# Nanobody design against a Bacillota helix-turn-helix transcriptional regulator

Target, a helix-turn-helix transcriptional regulator from Bacillota: MSVSYKDLGIKIKNSRKEKNITTKTFAKLLNISVGQLSNIENGNYDVFKLELLYKISDLLDIPLEELLELNINYLKSFLDTTANNSKAQSNYITKLTNTLVISFLAVISNYNYDKNKAEVICNHLIKELNFVKKIHKD

Starting nanobody, numbered sequentially along the chain: QVQLVESGGGLVQAGGSLRLSCAASGFTASSYTLYWYRQAPGKEREWVAAIFRRDGSTEYADSVKGRFTISRDNAKNTVYLQMNSLKPEDTAVYYCYVIKGGGYWGQGTQVTVSA

Predicted starting complex, target first:
């Protein structure tokens, strides 16, 4: 269900190694220090930005949802069971992501999970996130 | 089927220039980050340059920065490495590399820089 910082760091490190990118090269490509990259890969995040995760996702060609181990069927099952699952509070980003996905599933459930309407809603949400991103950069 | 074919290598005198090409097939080159690597005899393969898929920005190893330029021609589905002010230590086999799920290497092109 959730991704710990340690599990995420191990996945980044292993994927980087499998794809023939050294620590020094990867840090250069990400425009961060080798020490910061080591902290990320060991699950010790000193400074964290979502833009860095997108860049890691792009460089390793791993979709962000796969990197973060999001499983929409698992989250759908969570909606159908008790909210009493203590696994969901491991970190702040995981909690926010789960809240967003649960909200999205709640909305598309009103349309009986119609694929076309779900895609329209998802694309609209992505446009809103991109709009917020533009405002914040200024 | 992802394929990368390098060309443009050869023998050149120190201070000279070469332009390497990496023709991509089986995928759209502008949709992925492409890398140049090189391997000198008896040494490990080392990263040289990258061109990023999102914005086409570029990064270079310190040893080549200011001398080498990576670029992309989307109409030809080809990535280039312009190498200027070549030095004997630039002598290597140069490889194009892409990560598309897995990692894919070209066959390489030999660059030899004579004193």
């Amino acid at each position: 269900m959730s991704v710990s910082y340690k599990d995420l760091g191990i996945k980044i490190k292993n994927s980087r190694k499998e794809k023939n990118i050294t620590t020094k090269t990867f840090a250069k490509l990400l425009n961060i220090s080798v020490g910061q990259l080591s902290n990320i890969e060991n699950g010790n995040y000193d400074v964290f930005k979502l833009e860095l995760l997108y860049k890691i996702s792009d460089l390793l060609d791993i979709p962000l949802e796969e990197l973060l181990e999001l499983n929409i069927n698992y989250l759908k099952s969570f909606l159908d069971t008790t909210a009493n699952n203590s696994k969901a509070q491991s970190n702040y980003i995981t909690k926010l992501t789960n809240t967003l996905v649960i909200s999205f599933l709640a909305v598309i459930s009103n349309y009986n999970y119609d694929k076309n309407k779900a895609e329209v809603i998802c694309n609209h949400l992505i446009k809103e996130l991109n709009f917020v991103k533009k405002i914040h950069k200024d | 089927q992802v394929q990368l074919v390098e060309s443009g290598g050869g023998l050149v005198q120190a201070g000279g220039s070469l332009r390497l090409s990496c023709a991509a097939s089986g995928f759209t080159a502008s949709s992925y980050t492409l890398y140049w690597y090189r391997q000198a005899p008896g040494k490990e393969r080392e990263w040289v340059a990258a061109i990023f898929r999102r914005d086409g920005s570029t990064e270079y190893a310190d040893s080549v920065k200011g001398r080498f330029t990576i670029s992309r021609d989307n109409a030809k589905n080809t990535v280039y490495l312009q190498m200027n002010s070549l030095k004997p230590e630039d002598t290597a086999v140069y490889y194009c590399y892409v990560i598309k799920g897995g990692g894919y290497w070209g066959q390489g092109t030999q660059v030899t820089v004579s004193a």

All structures and effects on binding described here were computed from predicted interfaces, not measured.

1. Y35T/F52L changed two aromatic residues of the starting nanobody, the first parent. Y35 in CDR1 lay against target L29, and F52 in CDR2 against target L29 and L59. The result was a large predicted loss. No reliable binding pose emerged. The smaller side chains may have covered these leucines poorly, though neither swap could be blamed alone.

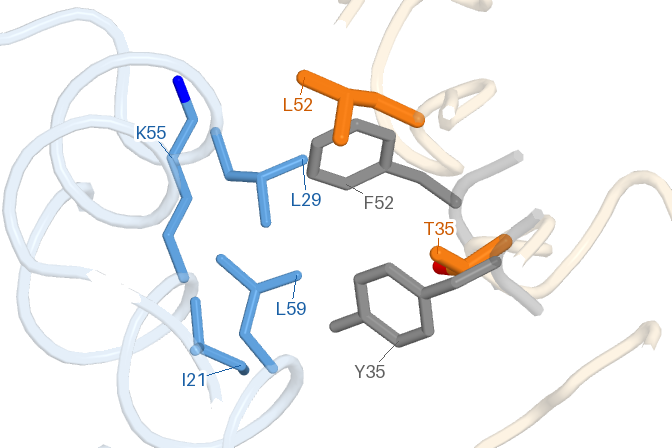
Y35T/F52L near target L29 and L59, with old side chains in gray, new ones in orange and target residues in blue. Here and below, any dashes link polar atoms that lie close in one sampled model; a bond that most other predictions lack is treated as absent in the text.

2. E59I/Y97W replaced a CDR2 glutamate that grazed target K28 and L29, and a CDR3 tyrosine hydrogen-bonded to the backbone of target K19. Predicted affinity decreased sharply, and the complex could not be modelled with confidence. Tryptophan is bulkier than tyrosine and lacks its hydroxyl, so it may have disrupted the bond to K19.

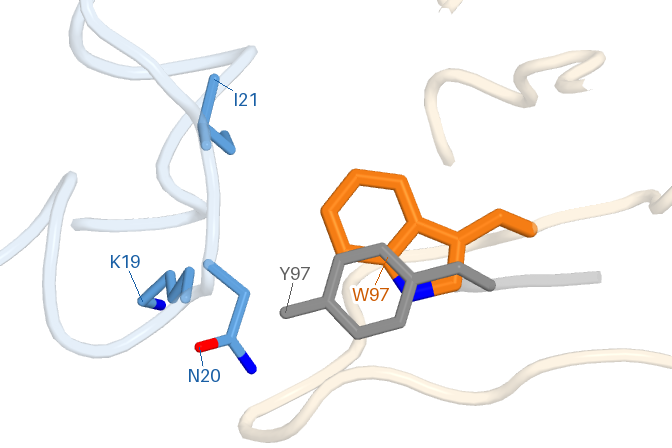
Y97W beside target K19, N20 and I21.

3. Y32I/K100R altered two neighbors of target D61: Y32 in CDR1 rested against it, while K100 in CDR3 only brushed it. This variant was much less likely to bind, by the model, and had no dependable pose. Isoleucine offers an aspartate no polar partner, which may have mattered, but the arginine's effect was not separated.

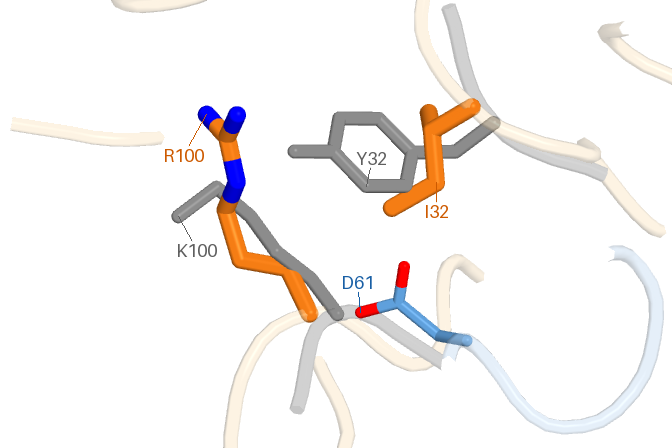
Y32I/K100R around target D61.

4. F52A/R53Y changed adjacent CDR2 residues. F52 touched target L29 and L59, and R53 lay against target D58, forming salt bridges with it and D61. The variant underperformed in silico. Its placement was uncertain, leaving the cause open, although alanine would offer the leucines little nonpolar surface.

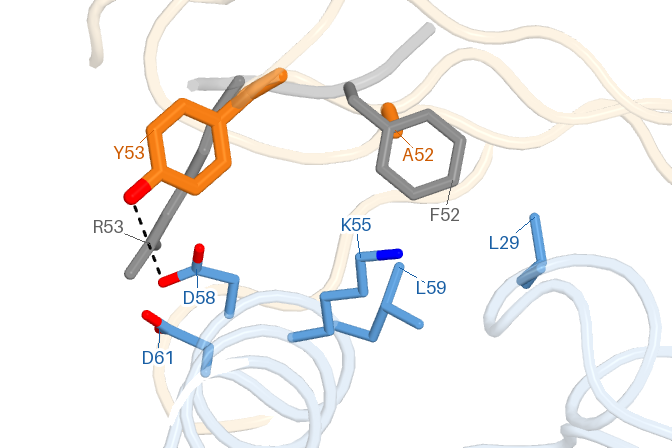
F52A/R53Y with target L29, D58, L59 and D61.

5. R53S/E59P replaced the arginine paired with target D58 and D61, along with the glutamate at the edge of target K28 and L29. Predicted affinity increased, and this variant became the parent. S53 hydrogen-bonded to D58 through both side chain and backbone, and P59 settled against L29. Elsewhere in the binder, T33 gained a hydrogen bond to D58, F52 moved from L29 toward D58, and R54 traded its salt bridge with D58 for one with target E51. The swaps may together have reseated CDR2, with short hydrogen bonds standing in for long charge pairs.

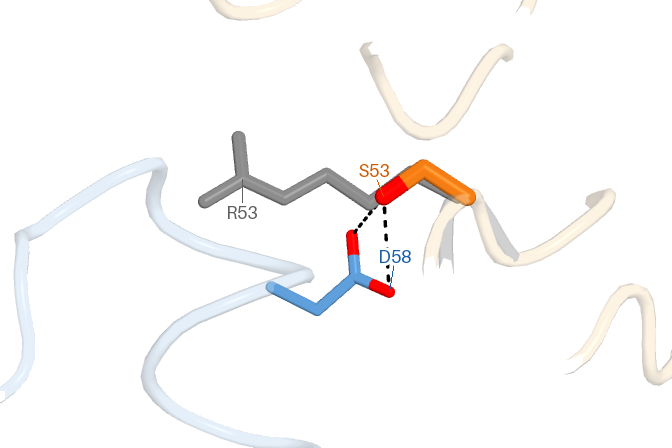
R53S at target D58, with the old binder overlaid on the new pose.

6. F52I/R54W again involved CDR2. In the parent, F52 contacted target K55, D58 and L59, while R54 paired with target E51, leaned on target Y54 and hydrogen-bonded to D58 through the backbone. The variant was expected to be a stronger binder, and both swaps were carried forward.

W54 took over the surface of K55, D58 and L59, and I52 lay against target L29. Binder Y37 and Y97 gained hydrogen bonds to target N20, and T33 exchanged its bond to D58 for contact with L59. Binder Y32 drew back from target D61, and Y35 lost a bond to the L59 backbone. The pair probably shared the surface well, with a broad ring on one helix and a compact hydrophobic group on the other.

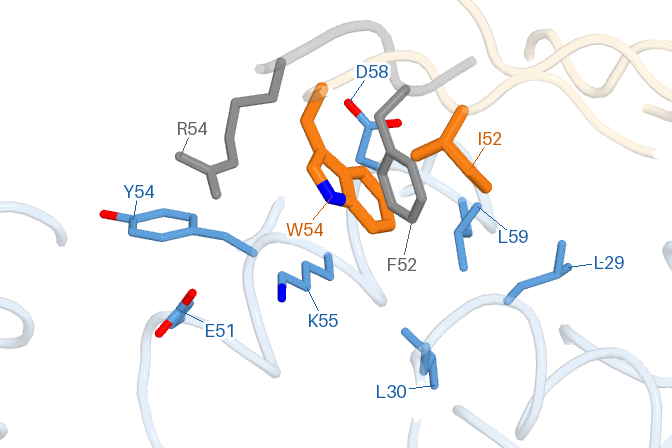
F52I/R54W among target L29, E51, Y54, K55, D58 and L59.

7. I99L was a single swap in CDR3, where the isoleucine nestled among target K19, I21 and L60. It gave a large predicted loss, with no trustworthy pose. The two side chains match in size and differ in where they branch, which suggested that this site reads shape as well as hydrophobicity.

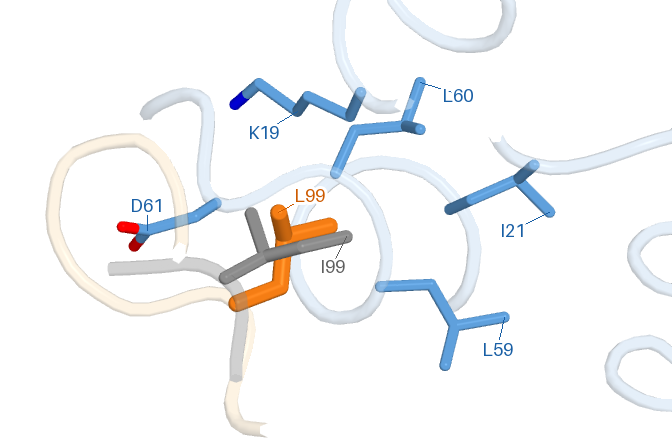
I99L among target K19, I21 and L60.

8. Y97F removed only the hydroxyl of a tyrosine that lay against target K19 and hydrogen-bonded to the K19 backbone and to target N20. The variant was expected to be a much weaker binder. F97 made neither bond and kept only a glancing contact with K19. The hydroxyl therefore appeared to be an anchor that the ring alone could not replace.

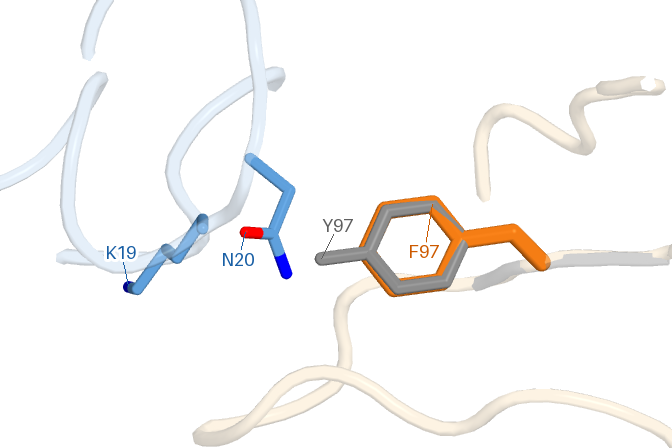
Y97F next to target K19 and N20.

9. Y97W, this time alone, put a larger ring in place of the tyrosine bonded to target K19 and N20. Predicted affinity fell steeply, and the model found no convincing pose. Tryptophan can donate a hydrogen bond, but its NH probably could not sit where the hydroxyl had.

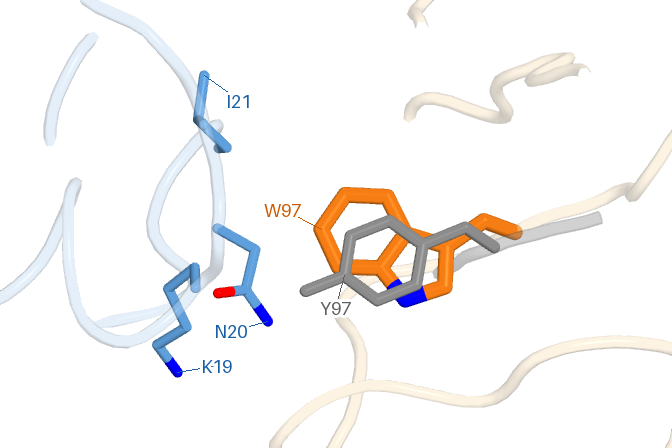
Y97W with target K19, N20 and I21.

10. Y35I/Y97T exchanged the tyrosine on target L29 and the one bonded to target K19 and N20. The variant underperformed badly in silico and lacked a reliable pose. Threonine has a hydroxyl but is presumably too short to deliver it to the same place. Any separate effect of I35 remained unknown.

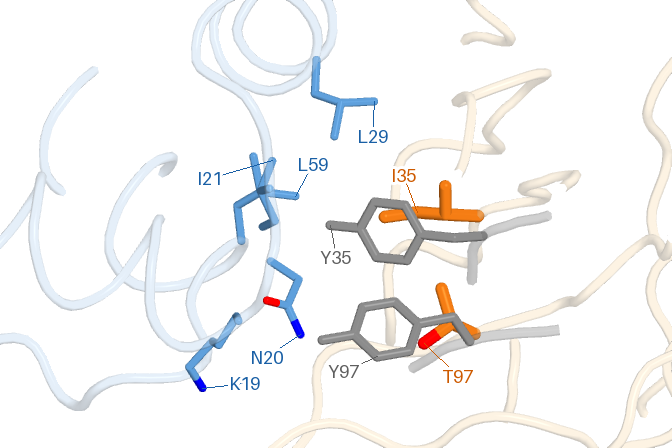
Y35I/Y97T with target K19, N20 and L29.

11. Y32R changed a CDR1 tyrosine that by now made only faint contact with target D61. It produced a predicted gain and became the new parent. R32 lay against D61, formed salt bridges with D61 and target D58, and hydrogen-bonded to the D58 backbone. A long, positively charged side chain apparently suited this acidic patch, and here the credit belonged to a single swap.

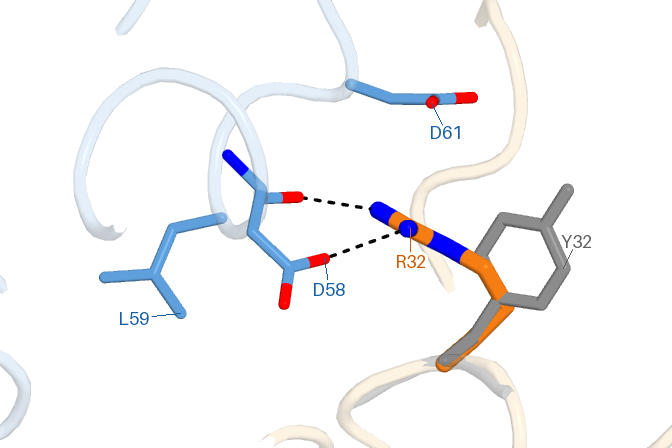
Y32R beside target D58 and D61.

12. Y97E/I99Y replaced the CDR3 tyrosine bonded to target K19 and N20, and the isoleucine among target K19, I21 and L60. By the model, the variant was far less likely to bind. E97 held no lasting contact, and Y99 touched K19 and target D61 but neither I21 nor L60. Binder G102 gained a backbone bond to D61, but Y37 lost its bond to N20, G101 lost its bond to K19, and R32 no longer rested on D61. CDR3 seemed to have loosened its hold on the target's K19 to I21 stretch.

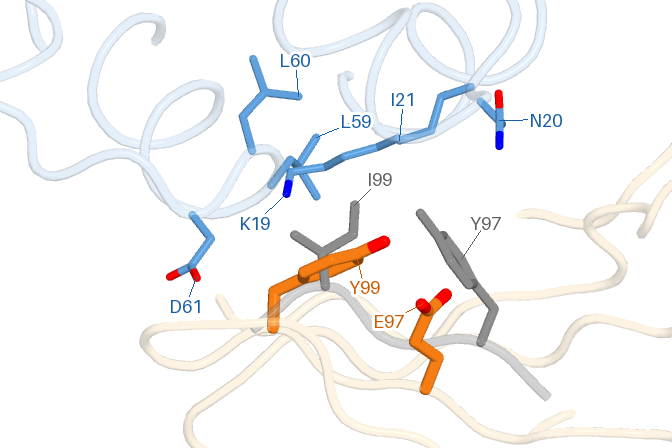
Y97E/I99Y with target K19, N20, I21, L60 and D61.

13. Y97G/K100N removed the side chain bonded to target K19 and N20 and neutralized a lysine on the fringe of target D61. A large predicted loss followed, and no pose could be trusted. The missing tyrosine would probably be enough to explain this, so little was learned about N100.

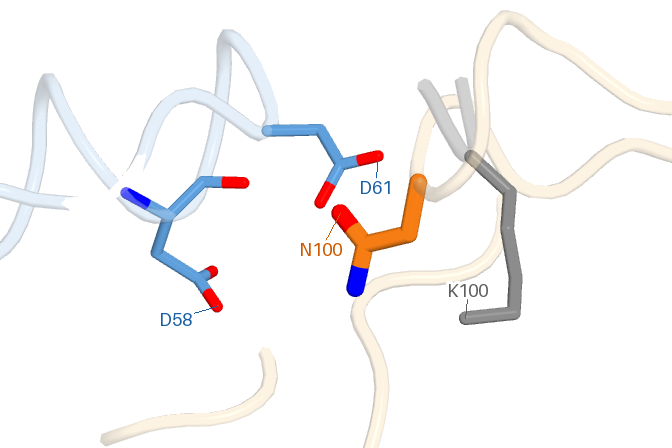
K100N near target D58 and D61.

14. W54P/G101N changed the CDR2 tryptophan covering target K55, D58 and L59, and a CDR3 glycine whose backbone bonded to target K19 and D61. Predicted affinity decreased greatly. P54 only skimmed D58, and N101 kept the bond to D61 but not to K19. Binder R32 lost its salt bridge to D58, S53 its hydrogen bond to D58, and Y60 its backbone bond to target K28. Proline likely left the helix uncovered, and a side chain at 101 may have strained the loop.

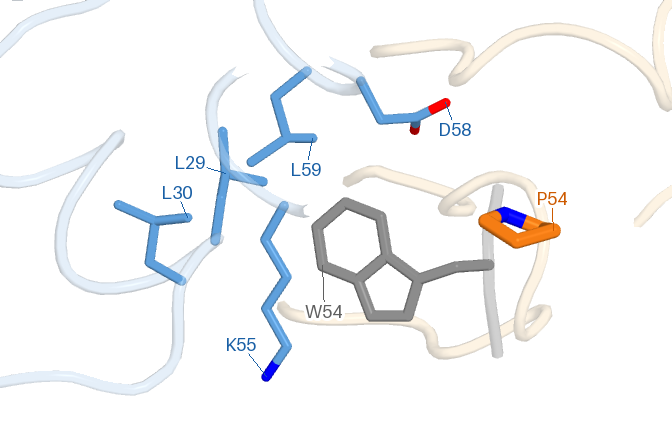
W54P facing target K55, D58 and L59.

15. Y97P/I99F altered the tyrosine bonded to target K19 and N20, and the isoleucine touching target K19, I21 and L60. This variant was expected to be a far weaker binder. P97 had no stable contact, and F99 engaged only K19. Binder T33 and Y35 gained hydrogen bonds to target D58 and the L59 backbone, respectively, but R32 let go of D58 and Y37 of N20. As in variant 12, a ring at 99 seemed to fit poorly, though both variants also lacked Y97.

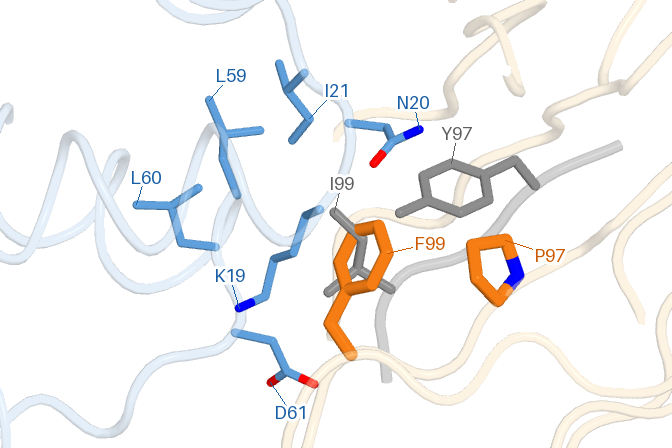
Y97P/I99F with target K19, N20, I21 and L60.

16. R32E/Y35K changed two CDR1 residues, the arginine paired with target D58 and D61 and the tyrosine on target L29. The variant fell far behind the parent in silico, with no credible pose. Glutamate would be expected to repel the aspartates, and lysine would put a charge beside a leucine, so either swap could have contributed.

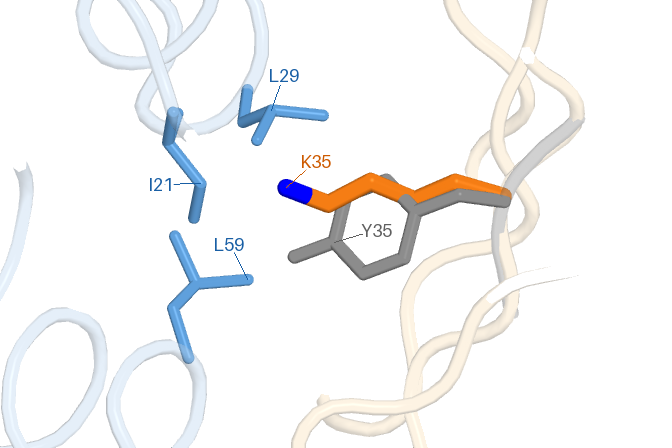
Y35K near target I21, L29 and L59, with the variant overlaid on the parent's pose.

The best design was variant 11, which carried Y32R/F52I/R53S/R54W/E59P. It showed a large predicted gain over the starting nanobody and had a confidently modelled interface.

Final sequence: QVQLVESGGGLVQAGGSLRLSCAASGFTASSRTLYWYRQAPGKEREWVAAIISWDGSTPYADSVKGRFTISRDNAKNTVYLQMNSLKPEDTAVYYCYVIKGGGYWGQGTQVTVSA

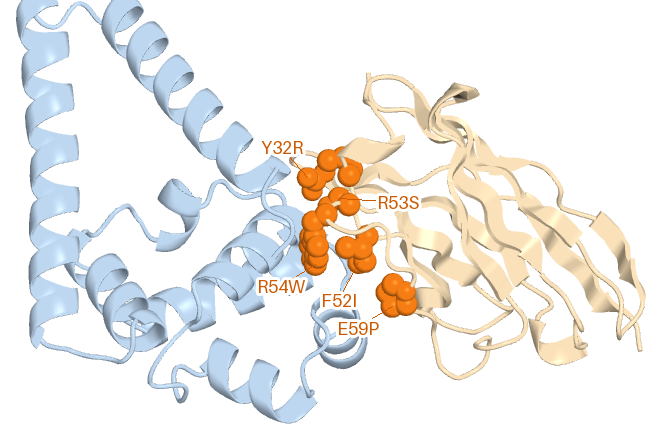
The whole final complex, with the target in pale blue, the binder in pale orange and side chains that differ from the start as orange spheres.

For this target, the predictions favor tyrosine at binder position 97, bonding to target K19 and N20, and isoleucine at 99, fitted among target K19, I21 and L60. Even close substitutes at these positions gave large predicted losses. At target D58 and D61 they favor arginine at binder 32 and, with less certainty, serine at 53, which arrived together with P59. The nonpolar surface was best served by binder W54 over target K55, D58 and L59, with I52 and Y35 on target L29, although these were only varied in pairs. The final interface also used the backbone of binder G101 and unchanged framework residues: Y37 and W105 at target N20, W47 on target T25 and K28, and Y60 and D62 at K28.

The predictions argue against replacing binder Y97 or I99. On the weaker evidence of paired swaps, they also disfavor a nonpolar or acidic residue at 32, a small or charged one at 35, alanine at 52, proline at 54 and a side chain at 101.